# Nanobody edits against ribosomal protein uL18

The target was large ribosomal subunit protein uL18, from Bacteria candidate phyla: MANKQLAKQKRRQLRTRSKFHGTAERPRLSVYRSNKSIYAQAINDDTSKTTVSVKGSTLTLKKGMTKSDLAYEVGKSIASKLITKKIKAVVFDRGMYAYKGRVKKLAEGLRDGKITV

The starting nanobody, numbered sequentially along its chain, was: EVQLVESGGGVVQPGRSLRLSCAASGFSISLYLMHWVRQAPGKGLEWIGWIINNDFTDTNPSLKSLVTISRDDSTNTLYLQMNSLRAEDTAIYYCARARRPFSPSFIAYWGKGTLVTVSS

Predicted complex (target, then binder):
């Protein structure tokens, strides 16, 4: 059934323990990447509720904006929402994504929006 | 107990459409990244797509015009709509769930699959 990719996932699953936990004061920022867009949620795991979220599809795109530019703007947008709620830090949850490309650009937007990542 | 049960497979003619269902129990599908994956005879696993909600999904670019993923939170059911089916779409179709709620975490739970055969 499983090929090398799937077997690799299963080995990671057996060894990996979840260490990321979001709170009201420092929510967990979870990032989903699609071919066209990016979506970020800040989650309070103590209550299992989303504190704030931003879908890249709801942002006004400037002419010539790349997918990386969109990811950065999503990071800035969610940082603004967090600041409004007096939240200054997140625990970044990239899940199965590598910390590069659009995921990294979103984190840069968060930091430029004054959120400790 | 987490369970995923696919249904709606069967024999269909090329060019027809088919909708697969995945009934989930033991958790709410609204809390998790959900996937569809398929395996053609003698081939490896091929990712079809994922869904966070009906407004935010992604599909394998090679299948983009063929498939639509959706869900109904009130029935806790995931759907895969497949159109313009071809013989190469013959496969066992699996639904799957990410390990952690609200996270693009790795797949941790798999259904048993439903067979779709596209044959004239």
């Amino acid at each position: 059934m499983a090929n090398k990719q799937l077997a690799k996932q299963k080995r990671r699953q057996l060894r990996t323990r979840s260490k990321f936990h979001g709170t009201a004061e420092r929510p967990r920022l979870s990032v989903y990447r699609s071919n066209k867009s990016i979506y970020a949620q800040a989650i309070n795991d103590d209550t299992s509720k989303t504190t704030v979220s931003v879908k890249g599809s709801t942002l006004t795109l400037k002419k010539g904006m790349t997918k990386s530019d969109l990811a950065y703007e999503v990071g800035k947008s969610i940082a603004s929402k967090l600041i409004t709620k007096k939240i200054k830090a997140v625990v970044f949850d990239r899940g199965m994504y590598a910390y590069k490309g659009r995921v990294k650009k979103l984190a840069e937007g968060l930091r430029d929006g004054k959120i400790t990542v | 107990e987490v369970q995923l049960v696919e249904s709606g497979g069967g024999v269909v003619q090329p060019g027809r459409s088919l909708r697969l269902s995945c009934a989930a129990s033991g958790f709410s599908i609204s809390l998790y990244l959900m996937h569809w994956v398929r395996q053609a005879p003698g081939k490896g696993l091929e990712w079809i797509g994922w869904i966070i909600n009906n407004d935010f999904t992604d599909t394998n670019p090679s299948l983009k015009s063929l498939v639509t993923i959706s869900r109904d939170d009130s029935t806790n059911t995931l759907y895969l709509q497949m159109n313009s089916l071809r013989a190469e779409d013959t496969a066992i179709y699996y639904c799957a769930r990410a390990r952690r709620p609200f996270s693009p975490s790795f797949i941790a739970y798999w259904g048993k699959g439903t067979l779709v055969t596209v044959s004239s």

All structures and binding effects described here were predicted by computation, and none was measured.

## CDR3 and the neighbouring loops

After S103->I, the binder showed a loss in predicted affinity relative to the starting design, which remained the template (the best design so far). In CDR3, S103 had hydrogen-bonded to target D93 and, through its backbone, to target Y32. Isoleucine kept the backbone bond but only packed against target D93 and G95, and binder R100 lost its salt bridge to target D45. A hydrocarbon was probably a poor substitute for a hydroxyl beside a carboxylate.

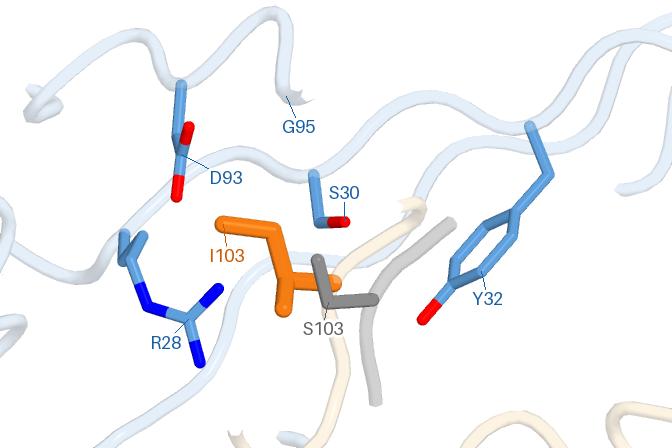
S103->I is shown with the old side chain in gray, the new one in orange, and target Y32, D93 and G95 in blue. Only one of the repeated predictions is pictured each time, with dashes for its possible hydrogen bonds; the discussion ignores those that don't recur across predictions.

Our model suggested that L33->I/D55->G/F106->Q greatly hindered recognition of the target. In the template, L33 of CDR1 lay against target Y32, D55 of CDR2 formed a salt bridge with target K55, and F106 of CDR3 met target Q9, R12 and M96. The mutant could not be placed reliably, leaving it unclear whether the altered branching, lost charge or missing ring mattered most.

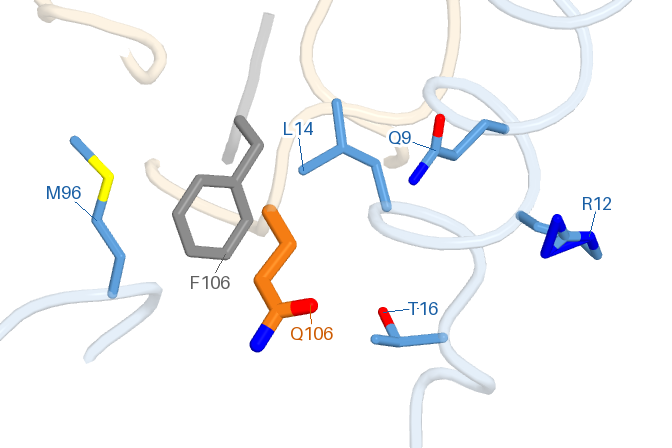
F106->Q is shown with target Q9, R12 and M96.

With F56->R/R100->Y/A108->T, the binder was expected to bind far less tightly. Binder F56 had covered target S34, S37, I38 and Y39, while R100 had bonded to target S18, D45 and the F20 backbone. Binder A108 had no stable partner. Two well-connected side chains changed character at once, but no dependable complex emerged to separate their effects.

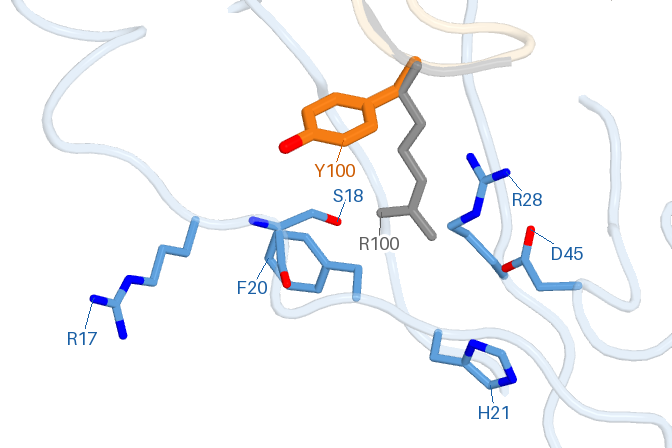
R100->Y is laid onto the template's pose, with target S18, F20, R28 and D45.

The computed binding call for S105->R was a loss. In CDR3, S105 had only brushed target G95 and M96. Arginine settled against G95, but the hydrogen bonds from binder S103 to target D93 and from binder T59 to target N35 disappeared. The long side chain may have made room for itself at the expense of existing bonds.

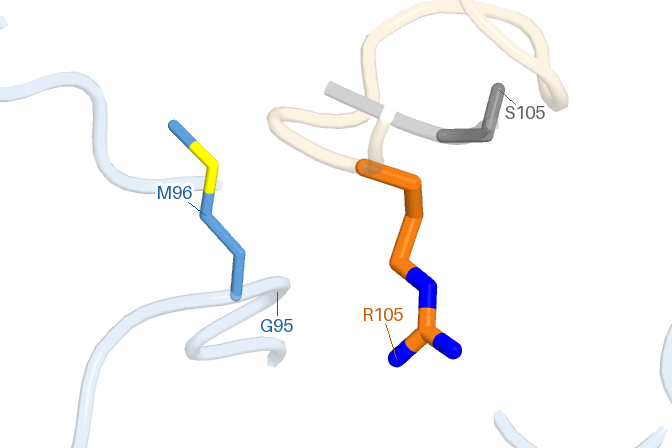
S105->R is shown with target G95 and M96.

N53->W/F56->Y/F102->L was predicted to impair binding severely. Binder N53 had grazed target K55, and F56 had lain across the target's S34 to Y39 stretch. Binder F102 had rested on target I43 while its backbone bonded to target R28, S30 and Y32. Added bulk in CDR2 or the lost ring in CDR3 could have been responsible, but the mutant's position was too uncertain to tell.

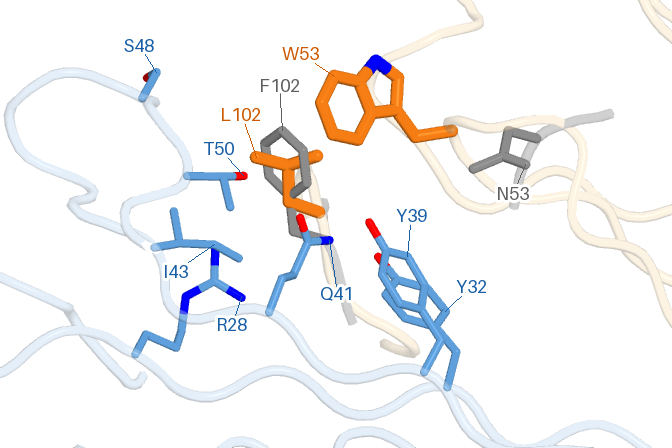
F102->L and N53->W are shown with target R28, Y32, Y39 and I43.

The R100->Y/P104->L/F106->N mutant's modelled grip was looser than before, and the binder shifted on the target. Tyrosine lost the arginine's polar bonds and scarcely reached target S18. Leucine kept the proline's contacts with target Y32 and Y97 but not its backbone bond to target M96, and asparagine gave up the phenylalanine's packing. The three edits had each shed contacts, so none could be singled out.

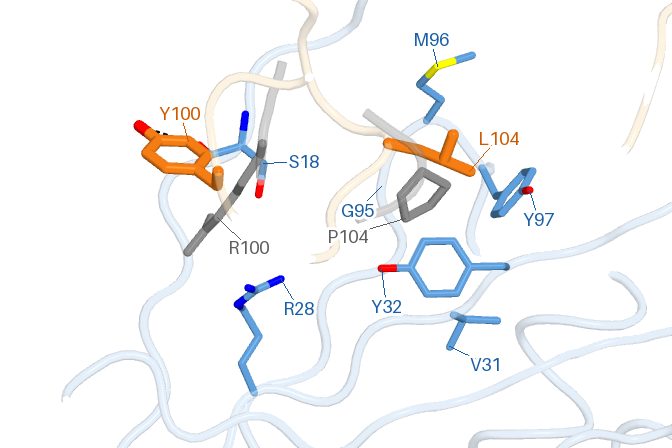
P104->L and R100->Y are shown with target S18, Y32, M96 and Y97.

After S103->D, predicted affinity fell far below the template's, and no convincing bound arrangement was found. The serine that had bonded to target D93 was now itself an acid, so repulsion was a likely cause. Together with the isoleucine result, this suggested that the site suited a small, neutral hydrogen-bond donor.

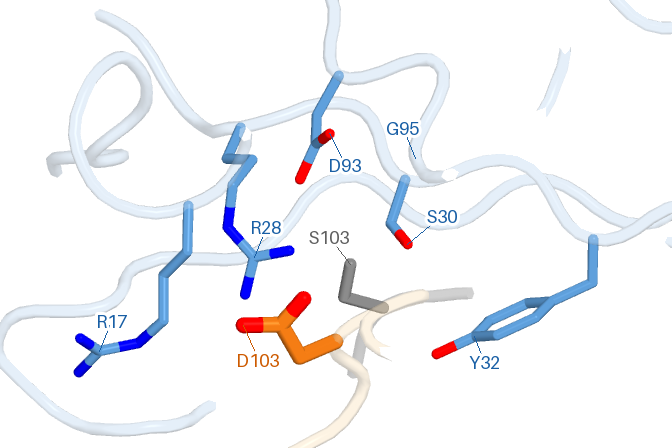
S103->D is shown with target Y32, D93 and G95.

## Contacts around target Y32, Y39 and Y97

Our model suggested that I52->L/R99->S/P104->R enhanced recognition, and this mutant became the template. In CDR2, leucine met target Y32 and Y39 as isoleucine had. Serine at 99 gave up only glancing contacts with target Q13 and T16. Arginine at 104 kept the backbone bond to target M96 and the contact with Y97, though it no longer packed against Y32 or G95. Elsewhere, binder F56 gained target Y32 and binder F102 gained target Q41. The loops may have seated better, but no single edit could take the credit.

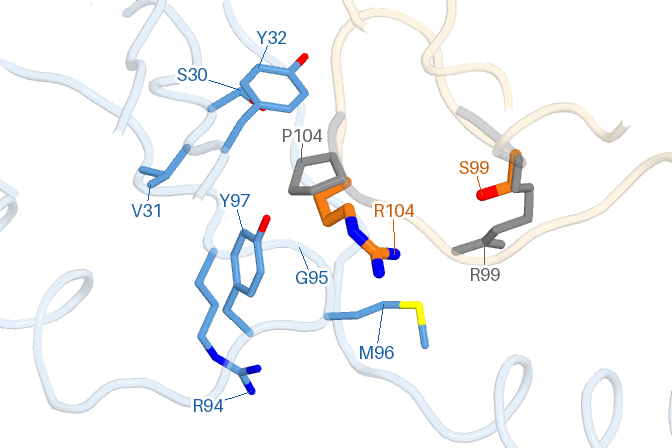
P104->R and R99->S are shown with target Y32, G95, M96 and Y97.

With L31->V, the binder was expected to bind about as tightly, and the edit was not kept. This CDR1 leucine had only skimmed target S48, and the shorter valine found no lasting contact. The position appeared to contribute little.

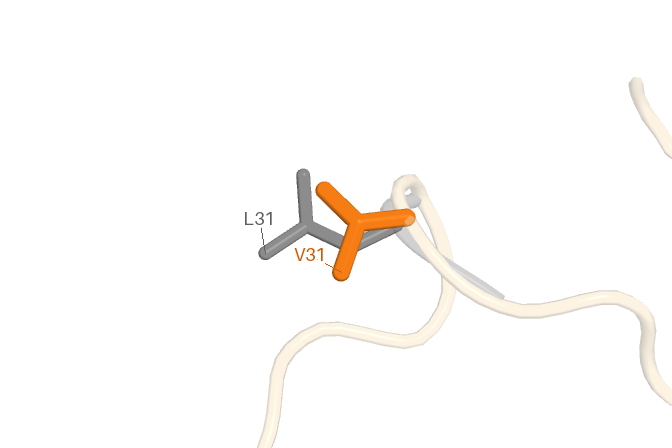
L31->V is shown with the template laid onto the mutant's pose and no target residue near enough to draw.

The computed call for L52->I/R104->G/F106->D was a large loss, with no trustworthy placement of the binder. The first edit restored the original residue beside target Y32 and Y39. The others removed the side chain lying on target Y97 and put a charge where a ring had met target Q13 and M96. Lost packing and a more flexible CDR3 were plausible causes.

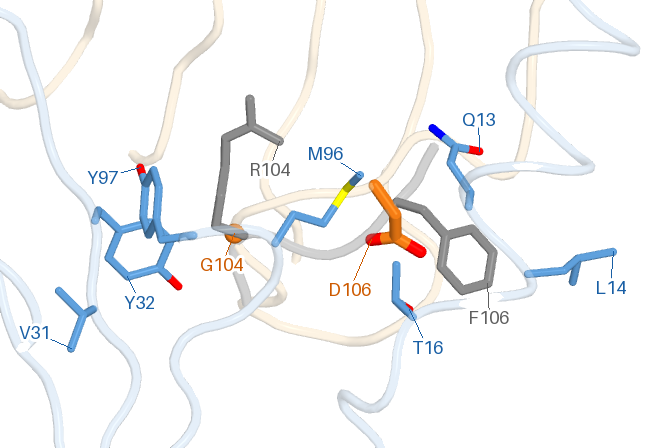
R104->G and F106->D are laid onto the template's pose, with target Q13, M96 and Y97.

W50->F made no appreciable difference to predicted binding, and the template kept its tryptophan. In this template, binder W50 only lightly touched target Y32, R33, S34 and Y97. Phenylalanine stayed loosely near R33 and Y97, while binder F56 gained contact with target R33. Either aromatic ring seemed adequate at this CDR2 position.

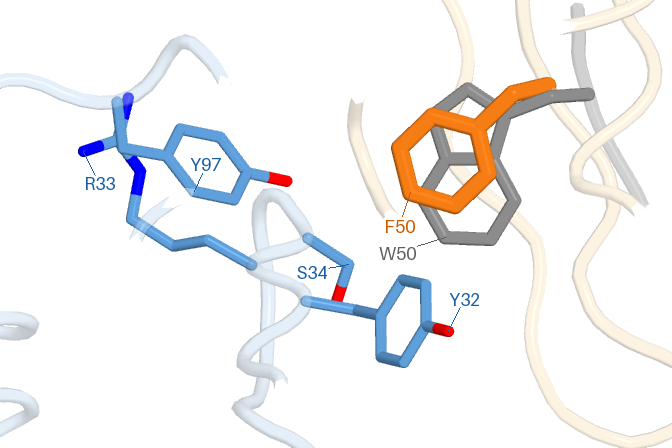
W50->F is shown with target Y32, R33, S34 and Y97.

The F56->L mutant's modelled grip was scarcely tighter or looser than before, so the template stood. The ring had spanned target Y32, S34, S37, I38, Y39 and K55, whereas leucine retained only Y39. Binder D58 also lost its bond to the backbone of target N35. The contacts did not explain why these losses cost so little.

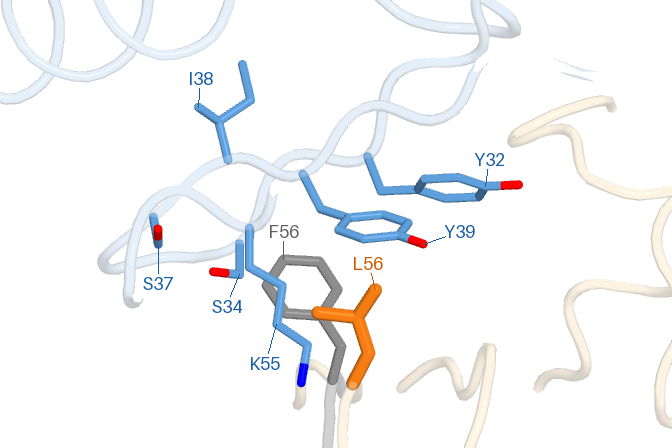
F56->L is shown with target Y32, S34, S37, I38, Y39 and K55.

## CDR3 along the target's strands and G95 to Y97 loop

After S105->R, now made in the updated template, the binder showed a large loss in predicted affinity. Serine had hardly reached target M96. Arginine lay against target F20 and G95, bonded to the G95 backbone and formed a salt bridge with D93. However, binder S103 lost its bonds to target Y32 and D93, and binder R104 lost its backbone bond to target M96. In both templates, this edit cost S103 its link to target D93, which suggested that the new contacts were worth less than the bonds they displaced.

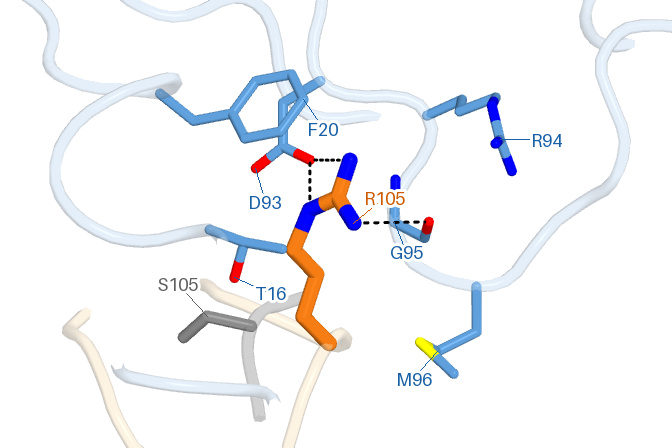
S105->R is shown with target F20, D93, G95 and M96.

Our model suggested that F102->Y left recognition essentially unaffected, and it was not carried forward. Tyrosine preserved the backbone bonds to target R28, S30 and Y32 and the packing against Q41 and I43. It added a hydrogen bond to the backbone of target S48, which perhaps only repaid the cost of taking its hydroxyl out of water.

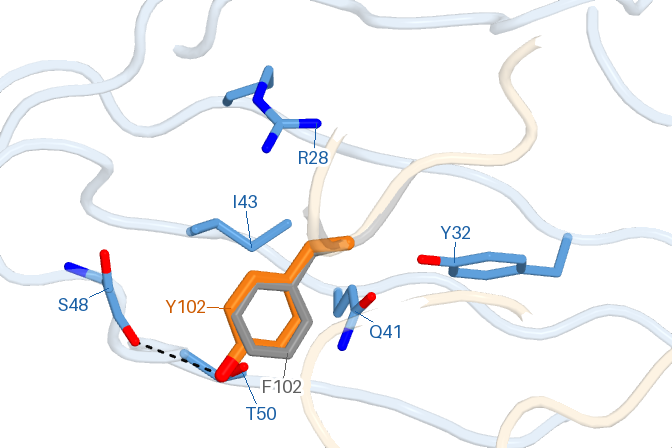
F102->Y is shown with target R28, Y32, Q41, I43 and S48.

With D58->N/R104->G/F106->G, the binder was expected to bind far less tightly. In CDR2, asparagine reproduced the aspartate's contacts with target S34 and N35. Glycine at 104 kept the backbone bond to target M96 but lost Y97, and glycine at 106 was left barely within reach of target Q13 and M96. This pointed toward the missing CDR3 side chains, although neither glycine was tested alone.

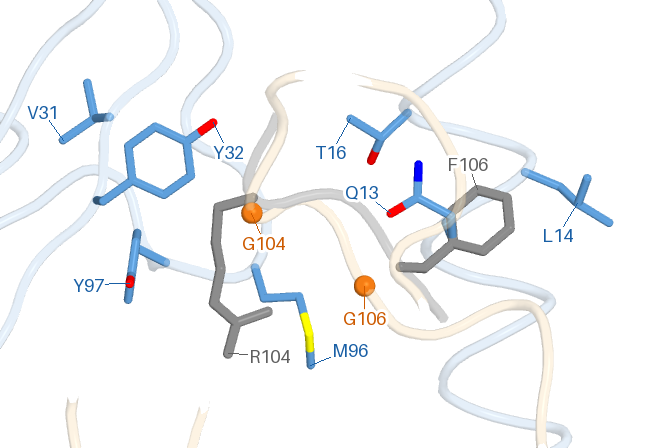
R104->G and F106->G are shown with target Q13, M96 and Y97.

The computed binding call for R104->M was a gain, and the mutant became the template. Like arginine, methionine bonded through its backbone to target M96 and lay against target Y97, while binder F56 lost its packing with target S34. The contacts alone therefore did not explain the gain. A neutral, flexible side chain may have suited the tyrosine's surface better than a charged one, particularly on a target so rich in lysine and arginine.

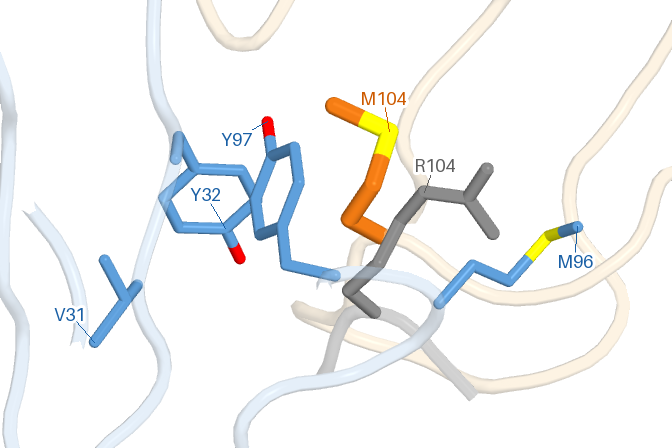
R104->M is shown with target V31, Y32, M96 and Y97.

F56->Y/S99->R/F102->M was predicted to impair binding severely and was not kept. It added a hydroxyl to the ring lying on target S37, I38 and Y39, restored a charge where serine had no steady partner, and removed the ring resting on target Q41 and I43. No reliable complex was obtained. Both mutants lacking an aromatic residue at binder position 102 fared very poorly, but both also carried F56->Y, so the cause stayed unresolved.

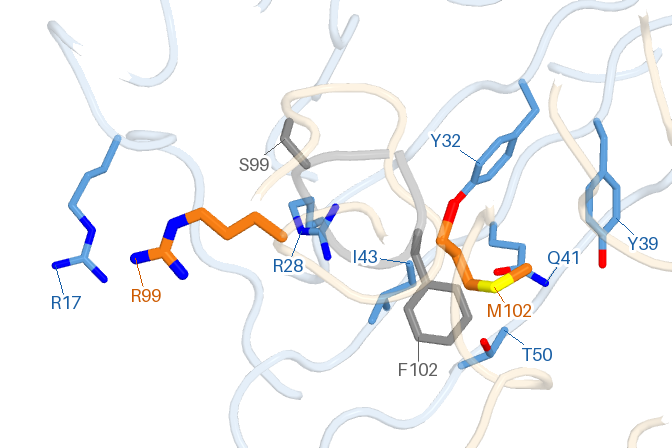
F102->M and S99->R are shown with target R28, Y32, Q41 and I43.

## The whole interface

The best design carried I52->L/R99->S/P104->M relative to the start. It was predicted to bind far better than the starting nanobody, with moderate confidence in the modelled interface.

Its sequence was: EVQLVESGGGVVQPGRSLRLSCAASGFSISLYLMHWVRQAPGKGLEWIGWILNNDFTDTNPSLKSLVTISRDDSTNTLYLQMNSLRAEDTAIYYCARASRPFSMSFIAYWGKGTLVTVSS

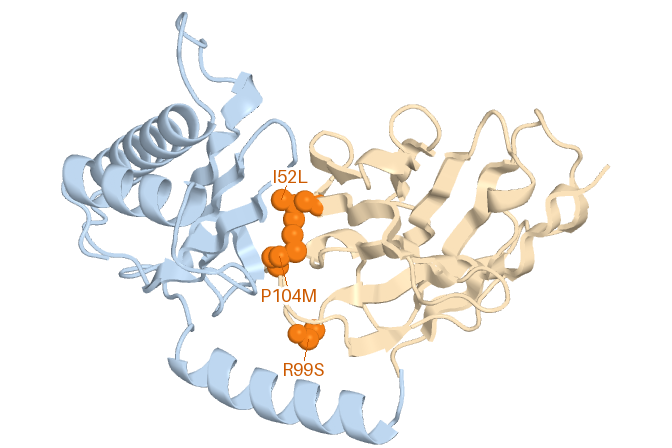
The final complex is shown with the target in pale blue, the binder in pale orange, and the side chains changed by I52->L/R99->S/P104->M as orange spheres.

The predictions favored a CDR3 whose backbone, from positions 101 to 104, bonded to target R28, S30, Y32 and M96. The clearest side-chain preferences were for serine at 103, facing target D93, and for methionine over arginine at 104, against target Y97. Either phenylalanine or tyrosine served at 102. Binder R100, against target F20, and F106, against target M96, appeared worth keeping, although they were only changed alongside other residues.

The other loops supplied hydrophobic contacts from binder L33, L52 and F56 around target Y32 and Y39, and hydrogen bonds from binder D58 and T59 to target N35. There was some latitude in these loops, since smaller hydrophobic residues were individually tolerated at binder positions 31, 50 and 56.

The predictions disfavored isoleucine or aspartate at binder position 103, arginine in place of the small serine at 105, and combinations that stripped the packing from 104 and 106. Overall, they favored keeping CDR3's hydrogen bonds intact and supporting them with a nonpolar side chain against target Y97.